A tryptophan on a strand stands out in this binding site on a bacterial Ada DNA repair metal-binding domain-containing protein. The site also includes loops and a helical surface, and the binder directed at it is a nanobody of 116 residues.

Target sequence: MSKAWRLVGADGNSYDSDRPGALGGHRRSRIYGRLDCRAALQAIARGGYVKNRVFFLNQTDARAAGYRPCAVCLPQDYARWKMQQDQAAASR

Starting nanobody: QLQLVESGGGLVQAGGSMRLSCAASGSIDINNIGWHRQAPGKQRELVAAIISGWTYYDDSVKGRFTISRDNTKNTVYLQMNSLKVEDTAVYYCARFVIHRGEFDYWGQGTQVTVSS

Structure prediction before any mutation:
């Protein structure tokens, strides 16, 4: 029986991988973070998050699929993302 | 054979206390364990967990239940204080698989009955 892991690729589509994802995400909020992020685990514990839980091979795929970093568990990546968003908003 | 085995259940009066044990056999580590319960006619729900060094408690048990572990016995405990009739359920422990977001190695459970 295969142990394939369902991941989301850079195009936003699901695929089966022979390697587990390194990051987790939430399909509706479009946020990605560490697999053990406290906010994500609390949401999983409540039972609603599991249906929206996705996994990514790496940050490159998560970002390309339109997800942004979690401010809690990836604060440096979030700060860089936020600065890019603020610069884009300030541009004409 | 790899499994988690629950024990320590029984009959207790409301306001009483009880400690459940979840013994892990084989190479199952206890770093990511959740206690669930299922009351008659209800869906199984997570009530407490240790996951990657932090603890979770459902609001219905917070302040009354305490999850802990003993690595020398490869066992996770659920201390249940101030028990209520609505805590009556079969209690299960299971390992949380971070890479899948799911629980596995479910045991047969241990019955907890709280009488008024």

At the outset, the nanobody's CDR3 loop reaches from that tryptophan, W5, across the target's loop residues P20, L35 and D36 to its helical residues L41 and I44. CDR2 covers target D36, R38, L41, Q42 and A45. Numbering runs sequentially along each chain, without an antibody scheme.

All structures and binding outcomes here are computed, not measured. Each candidate makes substitutions in the working design, the best nanobody so far.

## Candidate 1: W54S

W54S is expected to weaken the complex. In CDR2, W54 lies against target R38, L41 and Q42, whereas the serine variant has no reliable bound pose. Serine is probably too small to cover this helical surface.

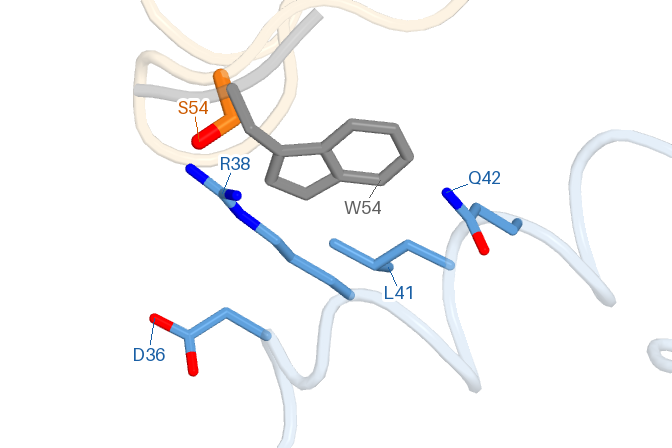
W54S is overlaid on the earlier pose, with the old side chain gray, the new one orange, and target D36, R38, L41 and Q42 blue. Throughout, dashed lines are the polar contacts of just the one model drawn; some don't hold up in repeat predictions, and the text doesn't count them.

## Candidate 2: I51Y

The I51Y change hurts predicted binding. CDR2 residue I51 makes a hydrophobic contact with target L41, and with tyrosine the binder's placement becomes uncertain. The larger, rigid ring may not fit there.

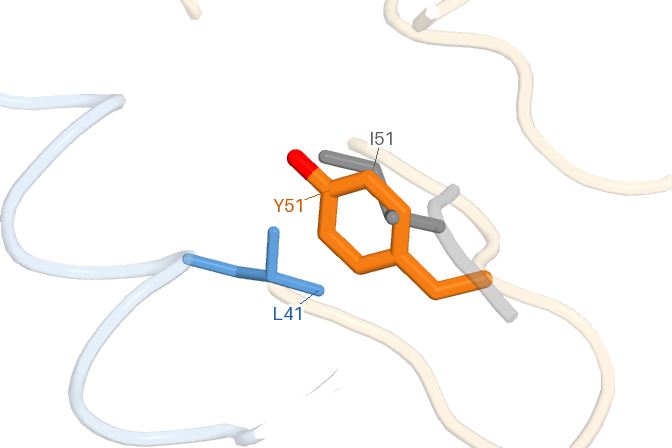
I51Y is shown beside target L41.

## Candidate 3: R100W

Set against the working design, R100W is predicted to bind less well. In CDR3, R100 rests on target W5. Although two tryptophans can stack in principle, no dependable pose emerges, and arginine stays.

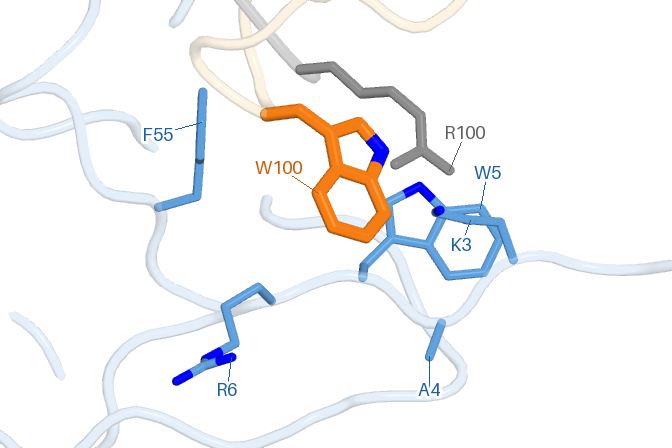
R100W is shown with target K3, A4, W5, R6 and F55.

## Candidate 4: I98L

With I98L, affinity is predicted to increase. Both side chains at this CDR3 position lie against target L35 and D36, so their contacts do not explain the gain. Leucine branches one carbon farther from the backbone, which may suit the shape of the target loop. I98L enters the working design.

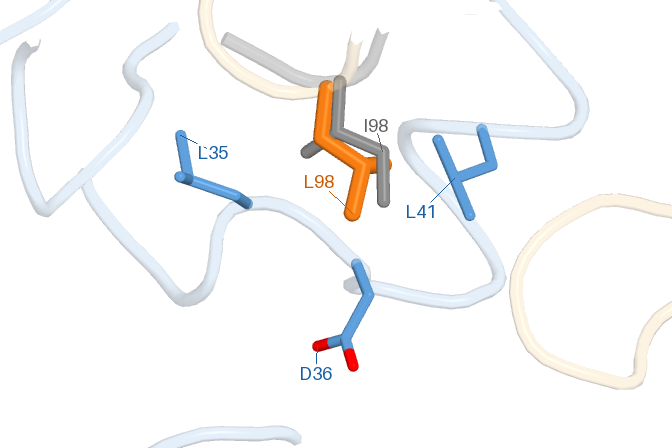
I98L is shown with target L35, D36 and L41.

## Candidate 5: L98P+R100Q

With L98P+R100Q included, the binder is expected to fall far behind the working design. There, L98 meets target L35 and D36, while R100 rests on target W5 and hydrogen-bonds to the backbone of A4. The variant cannot be placed reliably. Proline restricts the backbone and glutamine removes a charge, but their effects cannot be separated here.

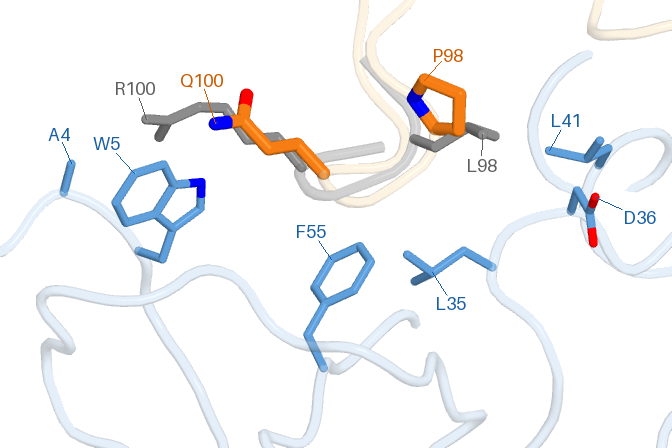
L98P+R100Q is overlaid on the earlier pose near target A4, W5, L35 and D36.

## Candidate 6: L98V

L98V is expected to weaken the complex greatly. Leucine's contacts with target L35 and D36 give way to an uncertain pose. Valine is also hydrophobic, but it is shorter and branches next to the backbone, suggesting that reach and shape matter.

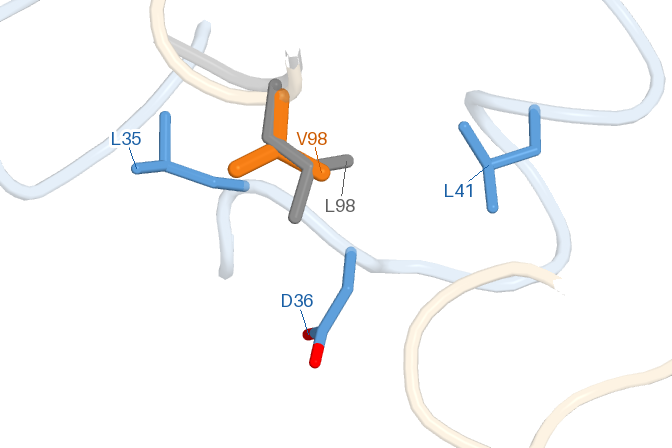
L98V is shown with target L35, D36 and L41.

## Candidate 7: I51D

The I51D change severely hurts predicted binding. Isoleucine sits against target L41, and the aspartate variant finds no convincing pose. Burying a carboxylate against leucine would probably strip away its water without supplying a polar partner.

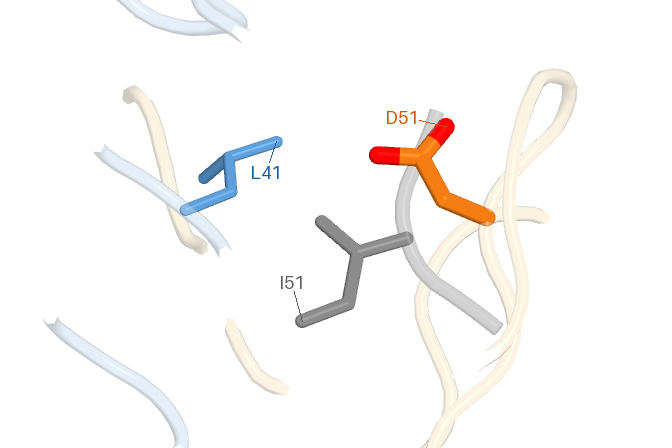
I51D is overlaid on the earlier pose beside target L41.

## Candidate 8: L98N

Compared with the working design, L98N has far inferior computed binding. No trustworthy arrangement replaces the packing against target L35 and D36. Asparagine resembles leucine in outline but ends in a polar amide, so this position appears to need hydrophobicity as well as shape.

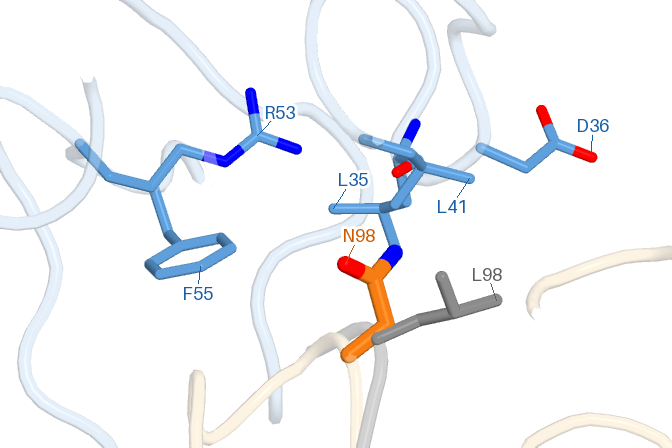
L98N is overlaid on the earlier pose with target L35, D36, L41, R53 and F55.

## Candidate 9: I51A+R100Y

With I51A+R100Y, predicted affinity drops sharply. The original residues engage separate patches, I51 at target L41 and R100 at target A4 and W5, and the variant's pose is unresolved. Alanine offers less packing surface and tyrosine lacks arginine's flexible reach, so either could contribute.

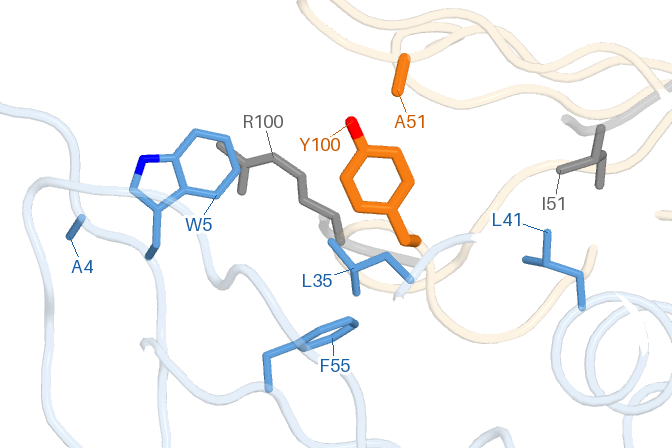
I51A+R100Y is shown with target A4, W5, L35, L41 and F55.

## Candidate 10: W54R+F96Y

A binder carrying W54R+F96Y is predicted to underperform the working design. Beforehand, W54 lies on target R38, and F96 of CDR3 on target L41 and I44. Afterward, the pose is in doubt. Arginine may repel R38, or the tyrosine hydroxyl may suit the nonpolar patch poorly, but neither substitution is tested alone.

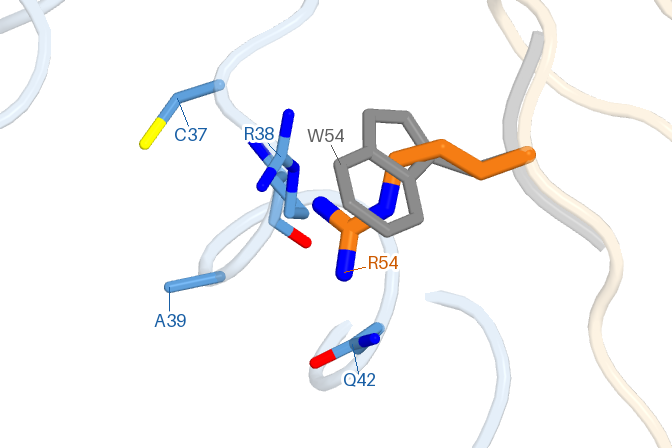
W54R is overlaid on the earlier pose with target C37, R38, A39 and Q42.

## Candidate 11: H99L

H99L is expected to leave the complex much weaker. CDR3 residue H99 fits against target P20 and L35, while the leucine variant lacks a well-defined pose. Both partners are nonpolar, yet hydrophobicity alone seems insufficient. Histidine's flat ring or its polarity may matter.

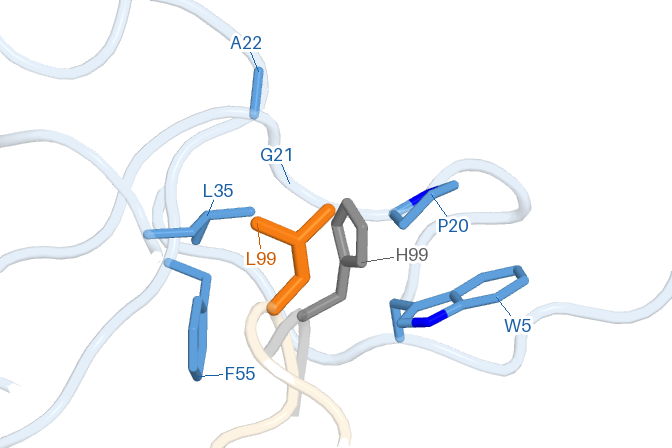
H99L is overlaid on the earlier pose near target W5, P20, L35 and F55.

## Candidate 12: Y56F

The Y56F change helps predicted binding. Tyrosine at this CDR2 position contacts target A45, whereas phenylalanine lies against R38, L41, Q42 and A45. Removing the hydroxyl plausibly lets the ring settle along the helix, outweighing the loss of contact between binder F96 and target L41. Y56F joins I98L in the working design.

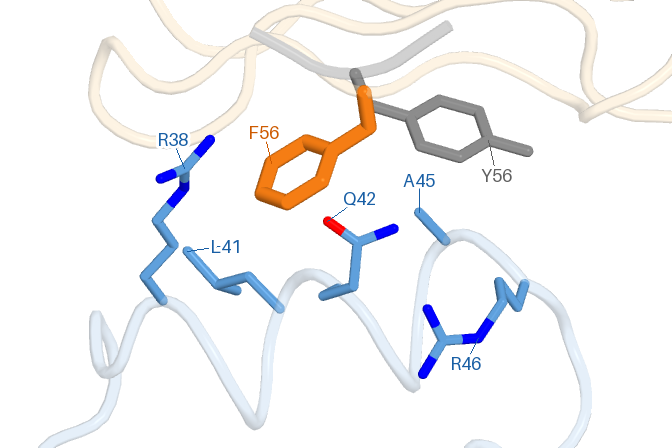
Y56F is shown with target R38, L41, Q42, A45 and R46.

## Candidate 13: S52G+W54Q

Set against the working design, S52G+W54Q is far inferior in modelled binding. CDR2 residue S52 only grazes target D36 and L41, and glycine makes no consistent contact. Binder Q54 still meets target R38 and adds a hydrogen bond to the backbone of D36. That bond may be poor compensation for a broad aromatic ring, although this pair alone cannot locate the cause.

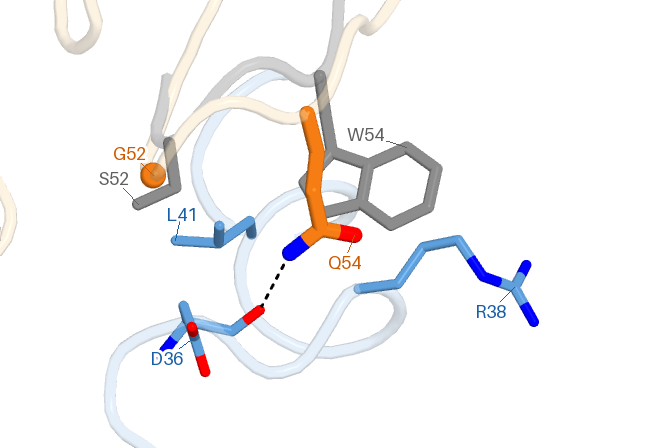
S52G+W54Q is shown with target D36, R38 and L41.

## Candidate 14: W54S+L98S

With W54S+L98S, affinity is expected to decrease steeply. Small polar side chains replace those covering target R38, L35 and D36, and no clear pose remains. W54S is unfavorable alone in the starting design, and the asparagine result at binder position 98 suggests that the second serine adds to the cost.

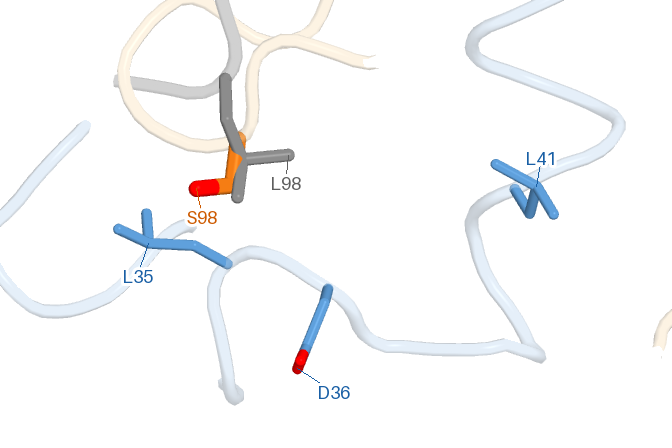
L98S is shown with target L35, D36 and L41.

## Candidate 15: H99F

With H99F in place, the binder is predicted to trail the working design by a wide margin. Histidine's packing against target P20 and L35 yields to an uncertain placement. Since neither leucine nor an aromatic ring replaces it well, histidine's compact shape or its ring nitrogens may be important, though the contacts do not show which.

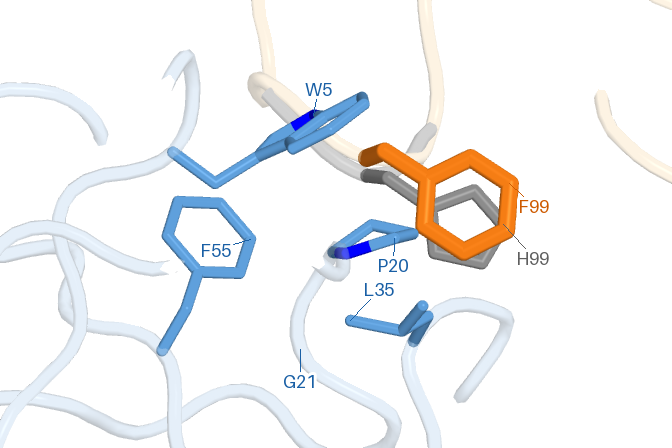
H99F is shown with target W5, P20, G21, L35 and F55.

## Candidate 16: R100N

R100N is expected to weaken the complex substantially. Asparagine keeps the contact with target W5 but loses the hydrogen bond to the A4 backbone. New packing of binder S52 on target D36, and of binder F96 on target L41, does not compensate. Arginine's length and charged tip probably let it engage W5 and A4 together.

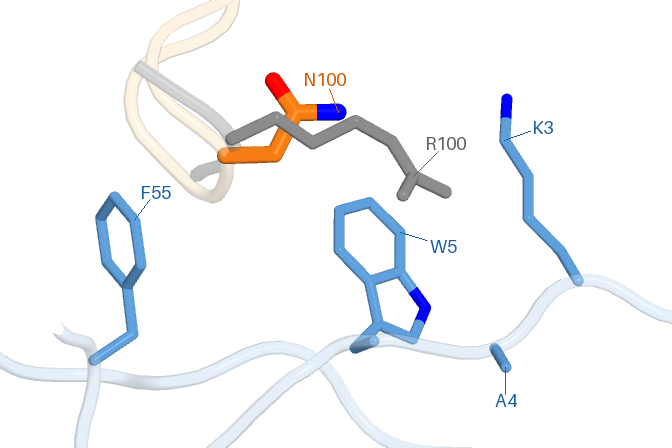
R100N is shown with target K3, A4, W5 and F55.

## Candidate 17: S52W+R100M

The S52W+R100M change badly hurts computed binding. Before it, S52 brushes target D36 and L41, and R100 engages target A4 and W5. After it, the binder has no credible pose. Methionine's side chain cannot donate arginine's hydrogen bond, and tryptophan may crowd the interface, so either or both could be responsible.

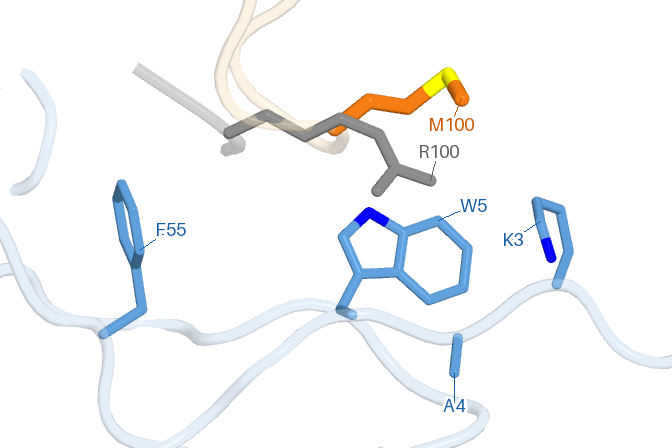
R100M is overlaid on the earlier pose with target K3, A4, W5 and F55.

## Candidate 18: T55P

Measured by prediction against the working design, T55P binds far less well. CDR2 residue T55 only skims target R38, and proline has no persistent contact, a difference that hardly explains the loss. Proline may instead distort the backbone between binder W54 and F56.

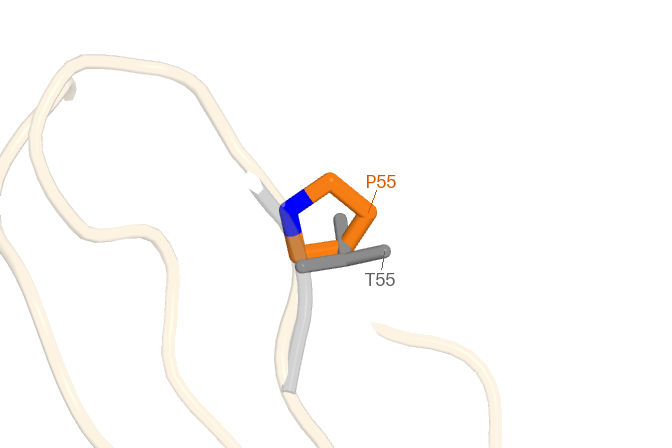
T55P is shown with no target residue near enough to draw.

## Candidate 19: I51L+S52G

With I51L+S52G, affinity is predicted to rise. Binder L51 keeps the contact with target L41 and also reaches A45, while G52, like serine, lightly touches target D36 and L41. Elsewhere in the binder, W54 gains a hydrogen bond to the target's D36 backbone, and F96 and L98 gain packing against target L41. The pair may let the loops seat more closely, but neither substitution can be credited alone. Both are carried forward.

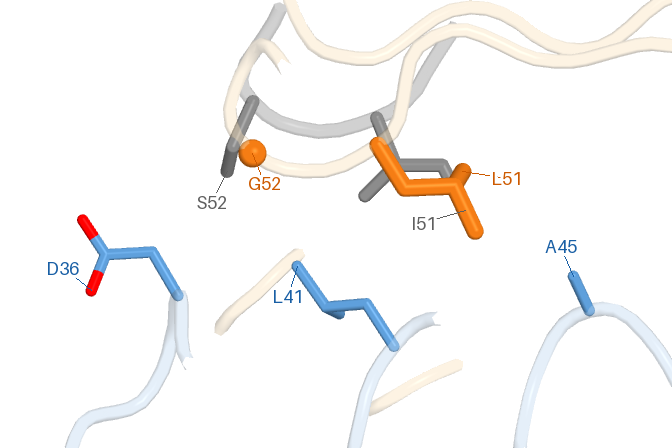
I51L+S52G is shown with target D36, L41 and A45.

## The resulting design

The best design overall carries I51L+S52G+Y56F+I98L. It is predicted to bind far better than the starting nanobody, and its interface is modelled with moderate confidence.

Final sequence: QLQLVESGGGLVQAGGSMRLSCAASGSIDINNIGWHRQAPGKQRELVAAILGGWTFYDDSVKGRFTISRDNTKNTVYLQMNSLKVEDTAVYYCARFVLHRGEFDYWGQGTQVTVSS

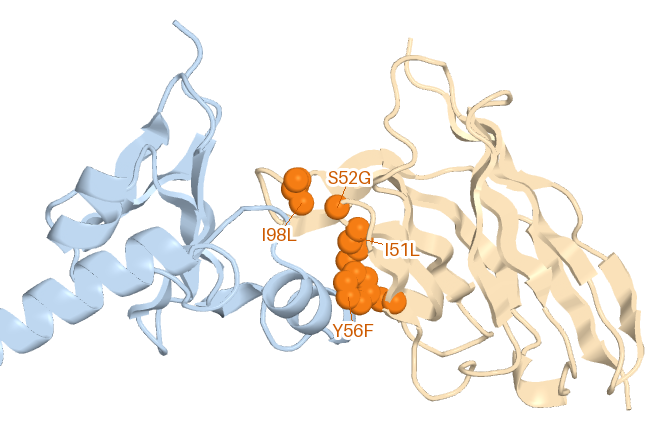
The whole final complex is shown with the target pale blue, the binder pale orange, and the side chains that differ from the start as orange spheres.

## What this target wants from a binder

The predictions favor a hydrophobic cluster around target L41, formed by binder L51, F56, F96 and L98. Leucine is the best residue tried at position 98, and phenylalanine is preferred over tyrosine at 56. Position 51 suits a medium-sized aliphatic side chain, with leucine doing best in the company of G52. Tryptophan is favored at 54, where it covers target R38 and can bond to the D36 backbone.

Around target W5, the predictions favor more specific chemistry: histidine at binder position 99, which also meets target P20 and L35, and arginine at 100, which bonds to the target's A4 backbone. In the framework, L46 rests on target A45, while K62 lies near target R46, a possible charge repulsion that remains untested.

The predictions argue against short or polar residues at binder position 98, aspartate or tyrosine at 51, serine at 54, proline at 55, leucine or phenylalanine at 99, and tryptophan or asparagine at 100. They favor modest adjustments of nonpolar shape that leave binder W54, H99 and R100 in place.